Predicted effects of edits to an antibody Fv against a colicin D immunity protein domain

The target was a colicin D immunity protein domain-containing protein from Morganellaceae.

Target (residues unprefixed): MYSNSLKLIKLIDAYLEGELLPSDFEKKYIELWRKYRDFDDKGTIKKETQKYLDSIFCAVDAYCSEPSLRDENDLDESGLLFEVNQLNQDWKHIITS

Starting Fv (heavy chain H: and light chain L:, each numbered sequentially): VH: EVQLVQSGAEVKKPGESLKISCKGSGYSIEDSYVGWVRQMPGKGLEWMGYISLFFDLIRYSEKFKVQVTISADKSISTAYLQWSSLKASDTAMYYCARGDLLKSSFPNFEVWGQGTLVTVSS VL: DIVMTQTPLSLSVTPGQPASISCRSSQSLLGYLGKNYLHWYLQKPGQSPQLLIYEASNRFSGVPDRFSGSGSGTDFTLKISRVEAEDVGVYYCMQARGFNRTFGQGTKVEIK

Backbone model:
């Protein structure tokens, strides 16, 4: 049995390594994040990890896959990858120090 | 102990449908990638695709995308490979293989089934 | 697709002597997480493939320490320090960096 927070962490890793298309990552991340929000015991999860997972959700929420629907505040595919990679690196530095 | 047991050998005619199975034991199928690999007689290994029960996603090799359907039934820990209309060129050994995403960084097919020989001839 | 090229395609080895198999990829297999997504498998005669080395250099559980993997990026090597009779079969590399997995052509190892 795995927490939804662990599933989210693994989903982010899979996306960063090219296992998932951006649209698949968006769909699955939102689905799992809602379960995490609603069902996980946040008291057992480090605050830094909670912030990481929430920050990735914000990046995913800002992603717009359709160029014609995208405004200047939305992320395209390369912007999403860059932001998720940066958040992952920042989080890894925090939890390993 | 983790095991994958595949359904038995099949002899079919061109145009017939077929669904072969890969039943897992000794692990949580929800934590798995289950991939399918073809080996034509006397040839090397070809990746066909996988189902990720962890991510609830299915991926196909472009070569096999329209030729086969990959599916699973979580309640019985079983993955499937299915053809709607077999061709003689589908004659091959078919392996399933499992990776544990939570144990290692990415699926590396740690456990393999025994193989299912599919023979398609007139 | 990432093309995987193995050399040699066939190798005949005197028992107890070393063997070395090369695998080259058309693109880097080094991911953002700092891992090389290259795995080695052995298919013994009449058997299913079995995992030997994962992520370029890690021996899988139960694999003898005479097997070692090395390399990064696009060039990878599997070495067997002392080939034994039970080591005969076809060795495959497989890449898992891209969306699709691809195998090398295989290297048949025989005892002479």
């Amino acid at each position: 049995m795995y927490s939804n927070s662990l599933k989210l962490i693994k989903l982010i890793d899979a996306y960063l390594e090219g296992e998932l298309l951006p649209s698949d990552f968006e769909k699955k991340y939102i689905e799992l994040w809602r379960k995490y929000r609603d069902f996980d015991d946040k008291g057992t999860i480090k605050k830094e990890t909670q912030k990481y997972l929430d920050s990735i959700f914000c990046a995913v929420d800002a992603y717009c896959s359709e160029p014609s629907l995208r405004d200047e505040n939305d992320l395209d595919e390369s912007g999403l990858l860059f932001e998720v990679n940066q958040l992952n690196q920042d989080w890894k530095h925090i939890i390993t120090s | 102990e983790v095991q994958l047991v595949q359904s038995g050998a099949e002899v079919k005619k061109p145009g017939e449908s077929l669904k072969i199975s890969c039943k897992g034991s000794g692990y949580s199928i929800e934590d798995s990638y289950v991939g399918w690999v073809r080996q034509m007689p006397g040839k090397g290994l070809e990746w066909m695709g996988y189902i990720s029960l962890f991510f609830d996603l299915i991926r196909y090799s472009e070569k096999f995308k329209v030729q086969v359907t990959i599916s699973a039934d979580k309640s019985i820990s079983t993955a499937y490979l299915q053809w709607s209309s077999l061709k003689a060129s589908d004659t091959a050994m078919y392996y399933c293989a499992r990776g544990d995403l939570l144990k290692s960084s990415f699926p590396n097919f740690e456990v393999w089934g025994q193989g299912t020989l599919v023979t398609v001839s007139s | 697709d990432i093309v995987m090229t193995q050399t040699p395609l066939s190798l005949s080895v005197t028992p107890g002597q070393p063997a070395s198999i090369s695998c080259r990829s058309s693109q880097s297999l080094l991911g953002y997480l700092g891992k090389n997504y290259l795995h080695w498998y052995l298919q013994k005669p009449g058997q299913s493939p079995q995992l030997l080395i994962y992520e370029a250099s890690n021996r899988f559980s139960g694999v003898p320490d005479r097997f070692s993997g090395s390399g990064s990026g696009t060039d990878f090597t599997l070495k067997i320090s002392r080939v034994e009779a039970e080591d005969v079969g076809v060795y495959y590399c497989m890449q898992a960096r891209g969306f699709n997995r691809t195998f090398g052509q295989g290297t048949k190892v025989e005892i002479k």

Nothing was measured experimentally; all structures and binding effects described here were computed predictions.

Design 1. H:Y50H + L:G98R + L:R101K altered residues around E19, which hydrogen-bonded to H:Y50, grazed L:G98 and formed a salt bridge with L:R101. In the prediction, the edits seemed binding-neutral. H:H50 lost the hydrogen bond, L:K101 kept the bridge, L:R98 only brushed G18, and L:F99 gained packing against L21. Lysine probably sufficed to supply the positive charge. The starting Fv remained the running best.

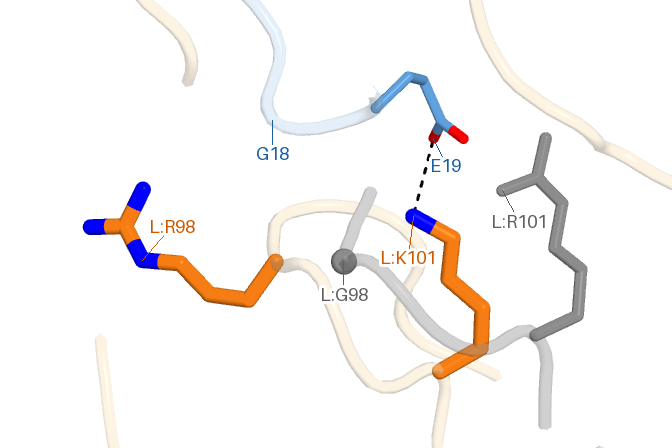
L:G98R + L:R101K with G18 and E19, showing old side chains in gray, new ones in orange and target residues in blue. Each close-up shows one of several predicted models, with close polar atoms joined by dashes; the discussion ignores those that don't recur across predictions.

Design 2. H:G99I + H:S104D changed CDR-H3 residues that had no persistent target contact. Judged against the running best, the pair conferred no appreciable change in predicted binding and was not kept. Neither new side chain engaged the target, and the loss of the H:Y50 hydrogen bond to E19 and H:F106 packing against E17 was apparently tolerated.

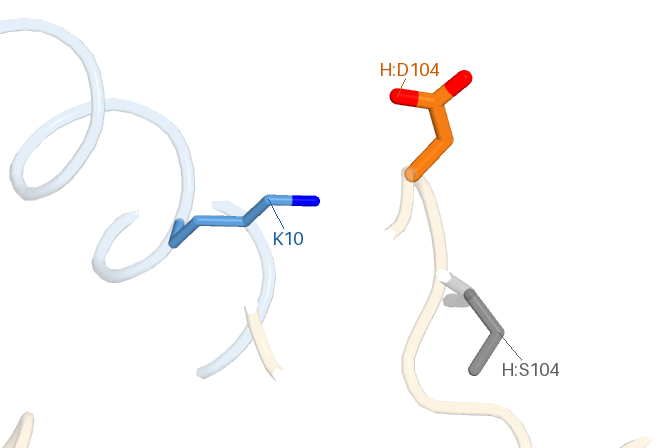
H:S104D with K10, the old binder superimposed on the new pose.

Design 3. H:F54Y + H:F55Y + H:R59D altered CDR-H2, where H:F54 lay against K7 and K10, H:F55 covered K10, L11 and A14, and H:R59 formed a salt bridge with D24. The set was expected to weaken binding greatly. The Fv could not be placed reliably. Aspartate may have been repelled by D24, or the added hydroxyls may have been costly to bury.

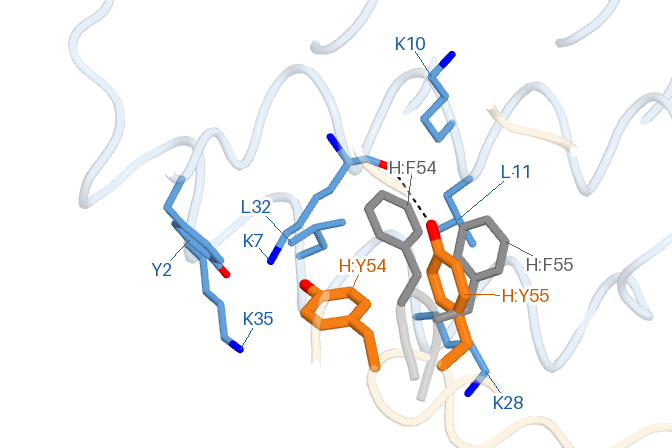
H:F54Y + H:F55Y with target residues including K7, K10, L11 and K28.

Design 4. In H:L101V + H:L102I + L:R101K, the original residues had respectively grazed K10, rested against Y2 and paired with E19. The edits seemed to help modelled binding, and this design became the running best. H:I102 packed against both Y2 and K10 and made a backbone hydrogen bond to K10, while the other positions kept their contacts. Beta-branched side chains may have settled CDR-H3 against the helix bearing K10, although no edit was tested alone.

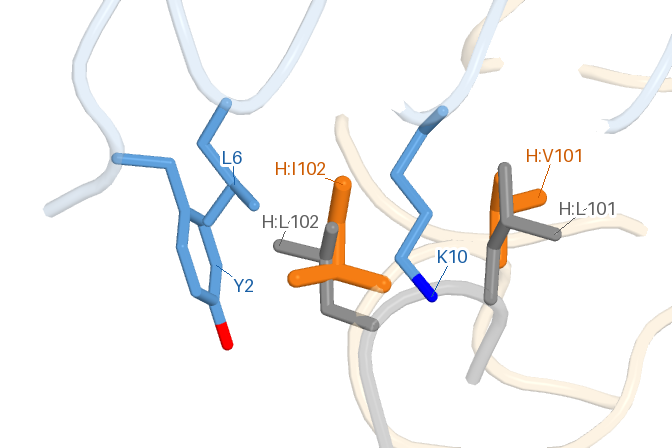
H:L101V + H:L102I with Y2, L6 and K10.

Design 5. H:K103G + H:F109Y replaced CDR-H3 residues lacking any stable target contact. Relative to the running best, the pair diminished predicted binding. The new residues also stayed clear of the target, and L:R97 gained a hydrogen bond to the E17 backbone, so the contacts did not explain the decline. Glycine may have loosened the loop.

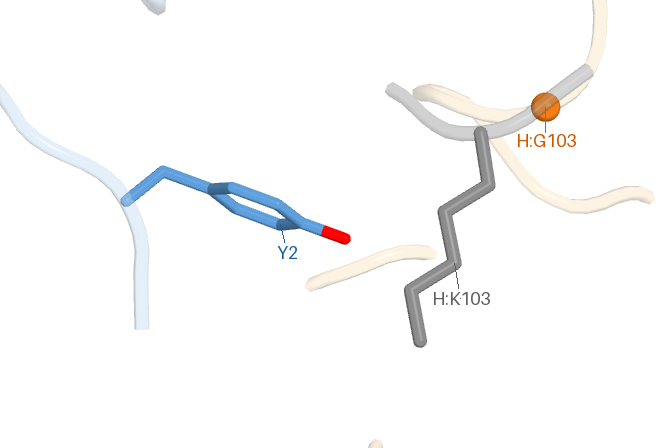
H:K103G with Y2.

Design 6. H:I102L + L:L33T + L:N100L changed the isoleucine lying on Y2 and K10, the leucine lying on D13 and E17, and an asparagine with no lasting contact. The combination was expected to weaken binding severely. No dependable complex emerged, leaving the cause uncertain, although threonine offered less nonpolar surface than leucine for packing at L:33.

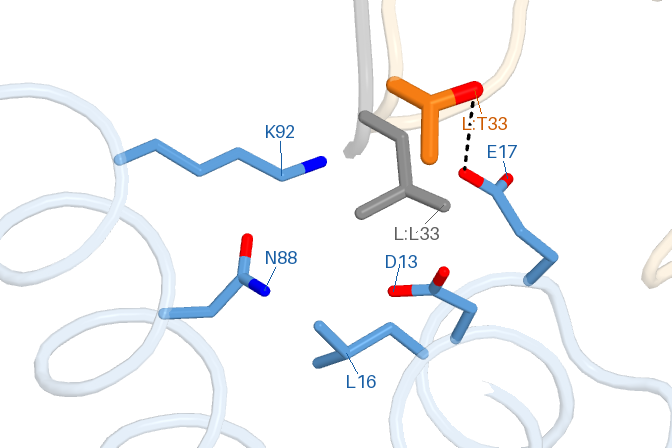
L:L33T with D13, L16, E17, N88 and K92.

Design 7. H:V101K + L:R97H replaced residues that only skimmed K10 and E17, respectively. The pair seemed to hurt computed binding badly. Both contacts stayed marginal, but H:L57 lost L20 and H:R59 lost a hydrogen bond to the E19 backbone. Adding positive charge near K10 while removing it near E17 may have shifted the Fv.

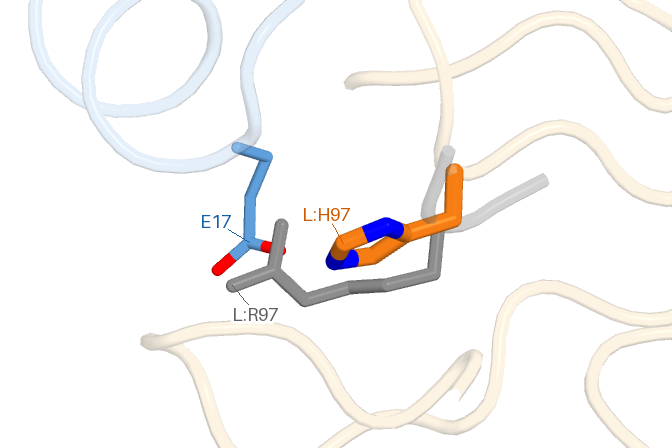
L:R97H with E17.

Design 8. H:L57I + H:P107S altered a leucine resting on L20 and K28 and a proline resting on E19. Compared with the running best, the edits reduced predicted binding. H:I57 kept both partners, whereas H:S107 scarcely reached E19. Loss of the proline's packing or rigidity was therefore the likelier cause.

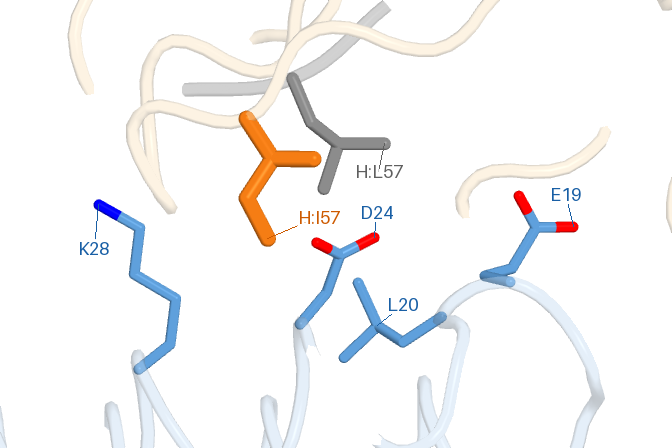
H:L57I with E19, L20, D24 and K28.

Design 9. H:P107Y + L:L33T + L:Y37L replaced the proline on E19, the leucine on D13 and E17, and a tyrosine on E17. The set was expected to weaken binding. H:Y107 and L:T33 formed new hydrogen bonds to E19 and E17, respectively, and L:L37 still met E17. However, L:T33 no longer covered D13, and backbone hydrogen bonds from H:F55 to K28 and H:I102 to K10 disappeared, plausibly outweighing the gains.

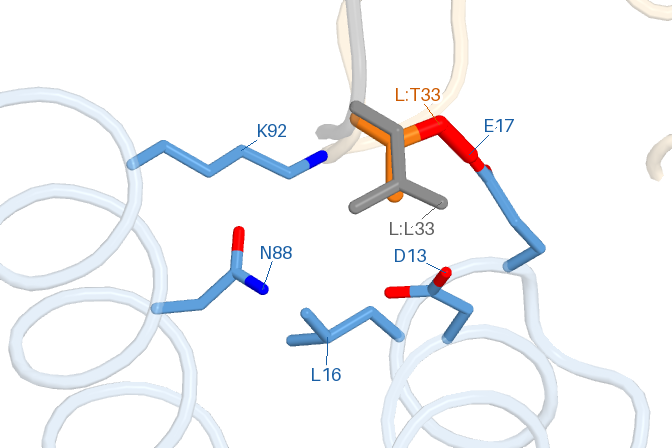
L:L33T with target residues including D13, L16 and E17.

Design 10. H:I102L + L:Y32F + L:Y37K changed residues that lay, in turn, against Y2 and K10, against L16, L81 and N85, and against E17. As modelled, the edits seemed binding-neutral, and they were not kept. H:L102 reproduced the isoleucine's contacts, suggesting that either isomer fitted. L:F32 kept its packing but lost a backbone hydrogen bond to E17, perhaps offset by a new salt bridge between L:K37 and E17.

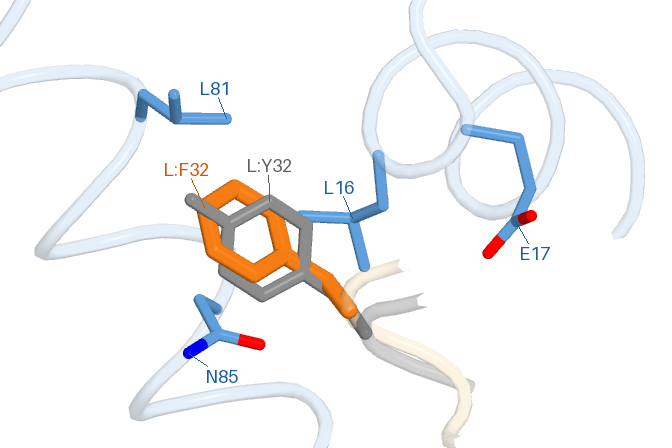
L:Y32F with L16, E17, L81 and N85.

Design 11. L:Y32R + L:L33S replaced CDR-L1 residues that together covered D13, L16, E17, L81 and N85. Judged against the running best, the pair left predicted binding about level and was set aside. L:R32 still packed against L16 and hydrogen-bonded to its backbone and to N85, while L:S33 hydrogen-bonded to E17. Both kept their backbone bonds to E17. Polar contacts apparently compensated for lost packing, although heavy-chain contacts also shifted.

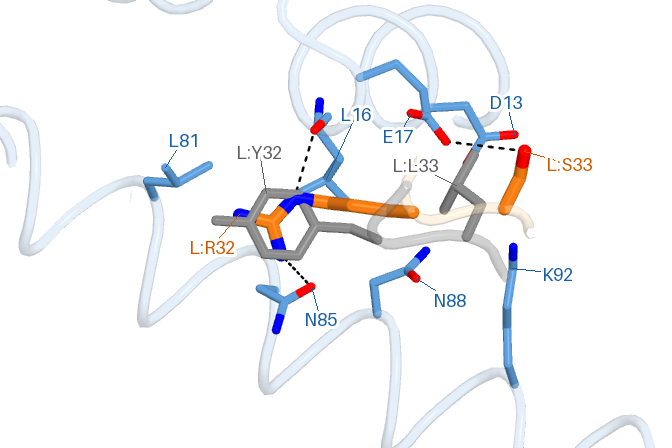
L:Y32R + L:L33S with target residues including D13, L16, E17, L81 and N85.

Design 12. H:F54V + L:Y37Q removed aromatic rings that lay against K7 and E17, respectively. The pair was expected to leave binding much as it was and was not adopted. H:V54 hardly reached K7 and H:F55 lost A14, but L:Q37 hydrogen-bonded to both the side chain and backbone of E17. Losses and gains may have cancelled.

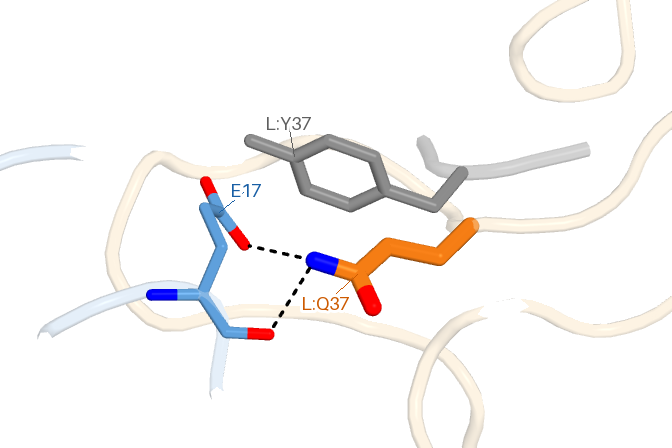
L:Y37Q with E17.

Design 13. H:F55M + L:G31S replaced a phenylalanine that covered L11 and A14, with a backbone hydrogen bond to K28, and a glycine that grazed E17. The edits seemed to hurt predicted binding considerably. H:M55 gave up those contacts for L20, which H:L57 lost, while L:S31 hydrogen-bonded to E17. Flexible methionine probably substituted poorly for the flat ring on this nonpolar patch.

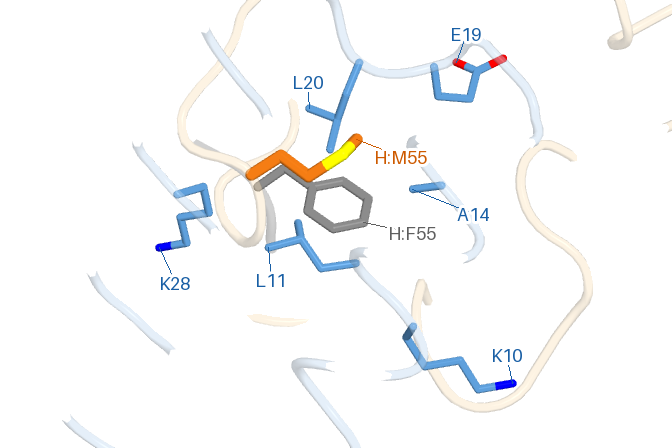
H:F55M with target residues including L11, A14, L20 and K28.

Design 14. H:V101W + H:P107Y enlarged a valine that brushed K10 and the proline against E19. Measured by predicted binding, the pair fell below the running best. Both rings packed against E19, but H:F106 lost E19, H:L57 lost L20, and H:I102 lost its backbone hydrogen bond to K10. The added bulk probably displaced neighbouring residues.

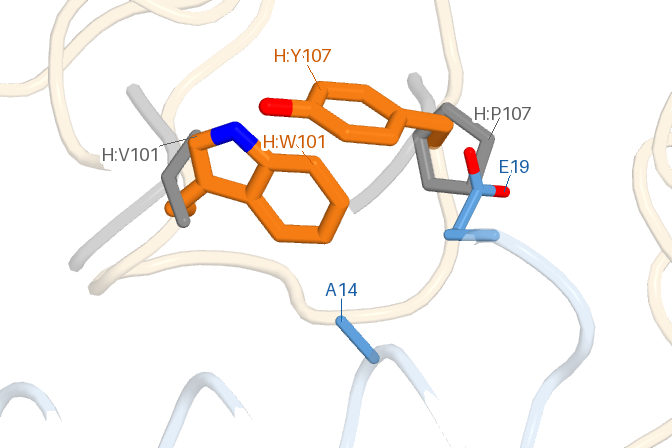
H:V101W + H:P107Y with A14 and E19.

Design 15. H:P107Q + L:L33K + L:A96I changed the proline on E19, the leucine on D13 and E17, and an alanine that skimmed E19. The set was expected to weaken binding sharply. H:Q107 hydrogen-bonded to E19, but H:R59 lost its bond to the E19 backbone, and L:I96 made only glancing contacts. L:K33 left D13 and E17 for the fringe of N88 and K92. Losing that anchor together with the proline may have unsettled both loops.

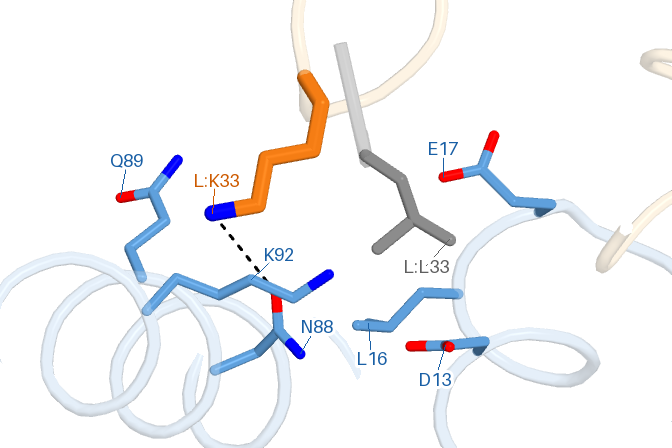
L:L33K with target residues including D13, E17, N88 and K92.

Design 16. H:L57I + L:Y37R replaced the leucine against L20 and K28 and the tyrosine against E17. The pair seemed to help computed binding and was carried forward. L:R37 kept the E17 packing and formed salt bridges with E17 and E19. H:I57 retained only L20, and H:F55 lost its backbone bond to K28. H:D56 paired with K28, albeit near the like-charged E31, and H:D100 hydrogen-bonded to Y2. Arginine spanning both glutamates, which lysine had not done in design 10, was the likeliest benefit, although that edit was not isolated.

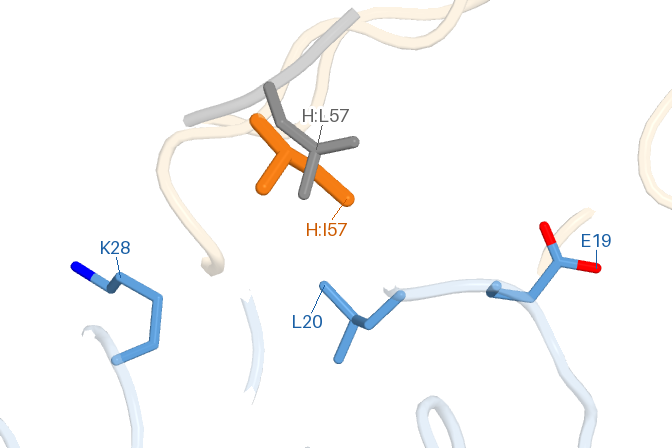
H:L57I with E19, L20 and K28.

The overall best was design 16, which carried H:L57I + H:L101V + H:L102I + L:Y37R + L:R101K. It was predicted to bind far better than the starting Fv, with moderate confidence in the modelled interface.

Final Fv: VH: EVQLVQSGAEVKKPGESLKISCKGSGYSIEDSYVGWVRQMPGKGLEWMGYISLFFDIIRYSEKFKVQVTISADKSISTAYLQWSSLKASDTAMYYCARGDVIKSSFPNFEVWGQGTLVTVSS VL: DIVMTQTPLSLSVTPGQPASISCRSSQSLLGYLGKNRLHWYLQKPGQSPQLLIYEASNRFSGVPDRFSGSGSGTDFTLKISRVEAEDVGVYYCMQARGFNKTFGQGTKVEIK

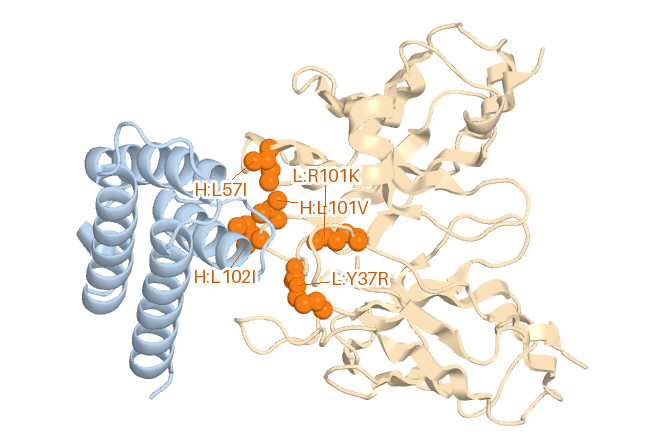
The final complex, with the target in pale blue, the binder in pale orange and side chains differing from the start as orange spheres.

Overall, the predictions favored positive charge around the target's E17 and E19, supplied by L:R37, H:R59 and lysine or arginine at L:101, with a hydrogen bond from H:Y50. Elsewhere they favored nonpolar packing: phenylalanine at H:55 over K10, L11 and A14, H:F106 on A14 and E19, and isoleucine or leucine both at H:102, beside Y2 and K10, and at H:57, on L20. L:32 and L:33 held L16 and E17, and tolerated a polar pair that preserved their backbone hydrogen bonds to E17.

The predictions disfavored every design that replaced H:F55 or H:P107, even when new hydrogen bonds formed. They also disfavored designs with aspartate at H:59, lysine or tryptophan at H:101, glycine at H:103, or threonine or lysine at L:33. Because edits always came in combination, each single-position preference remained an inference.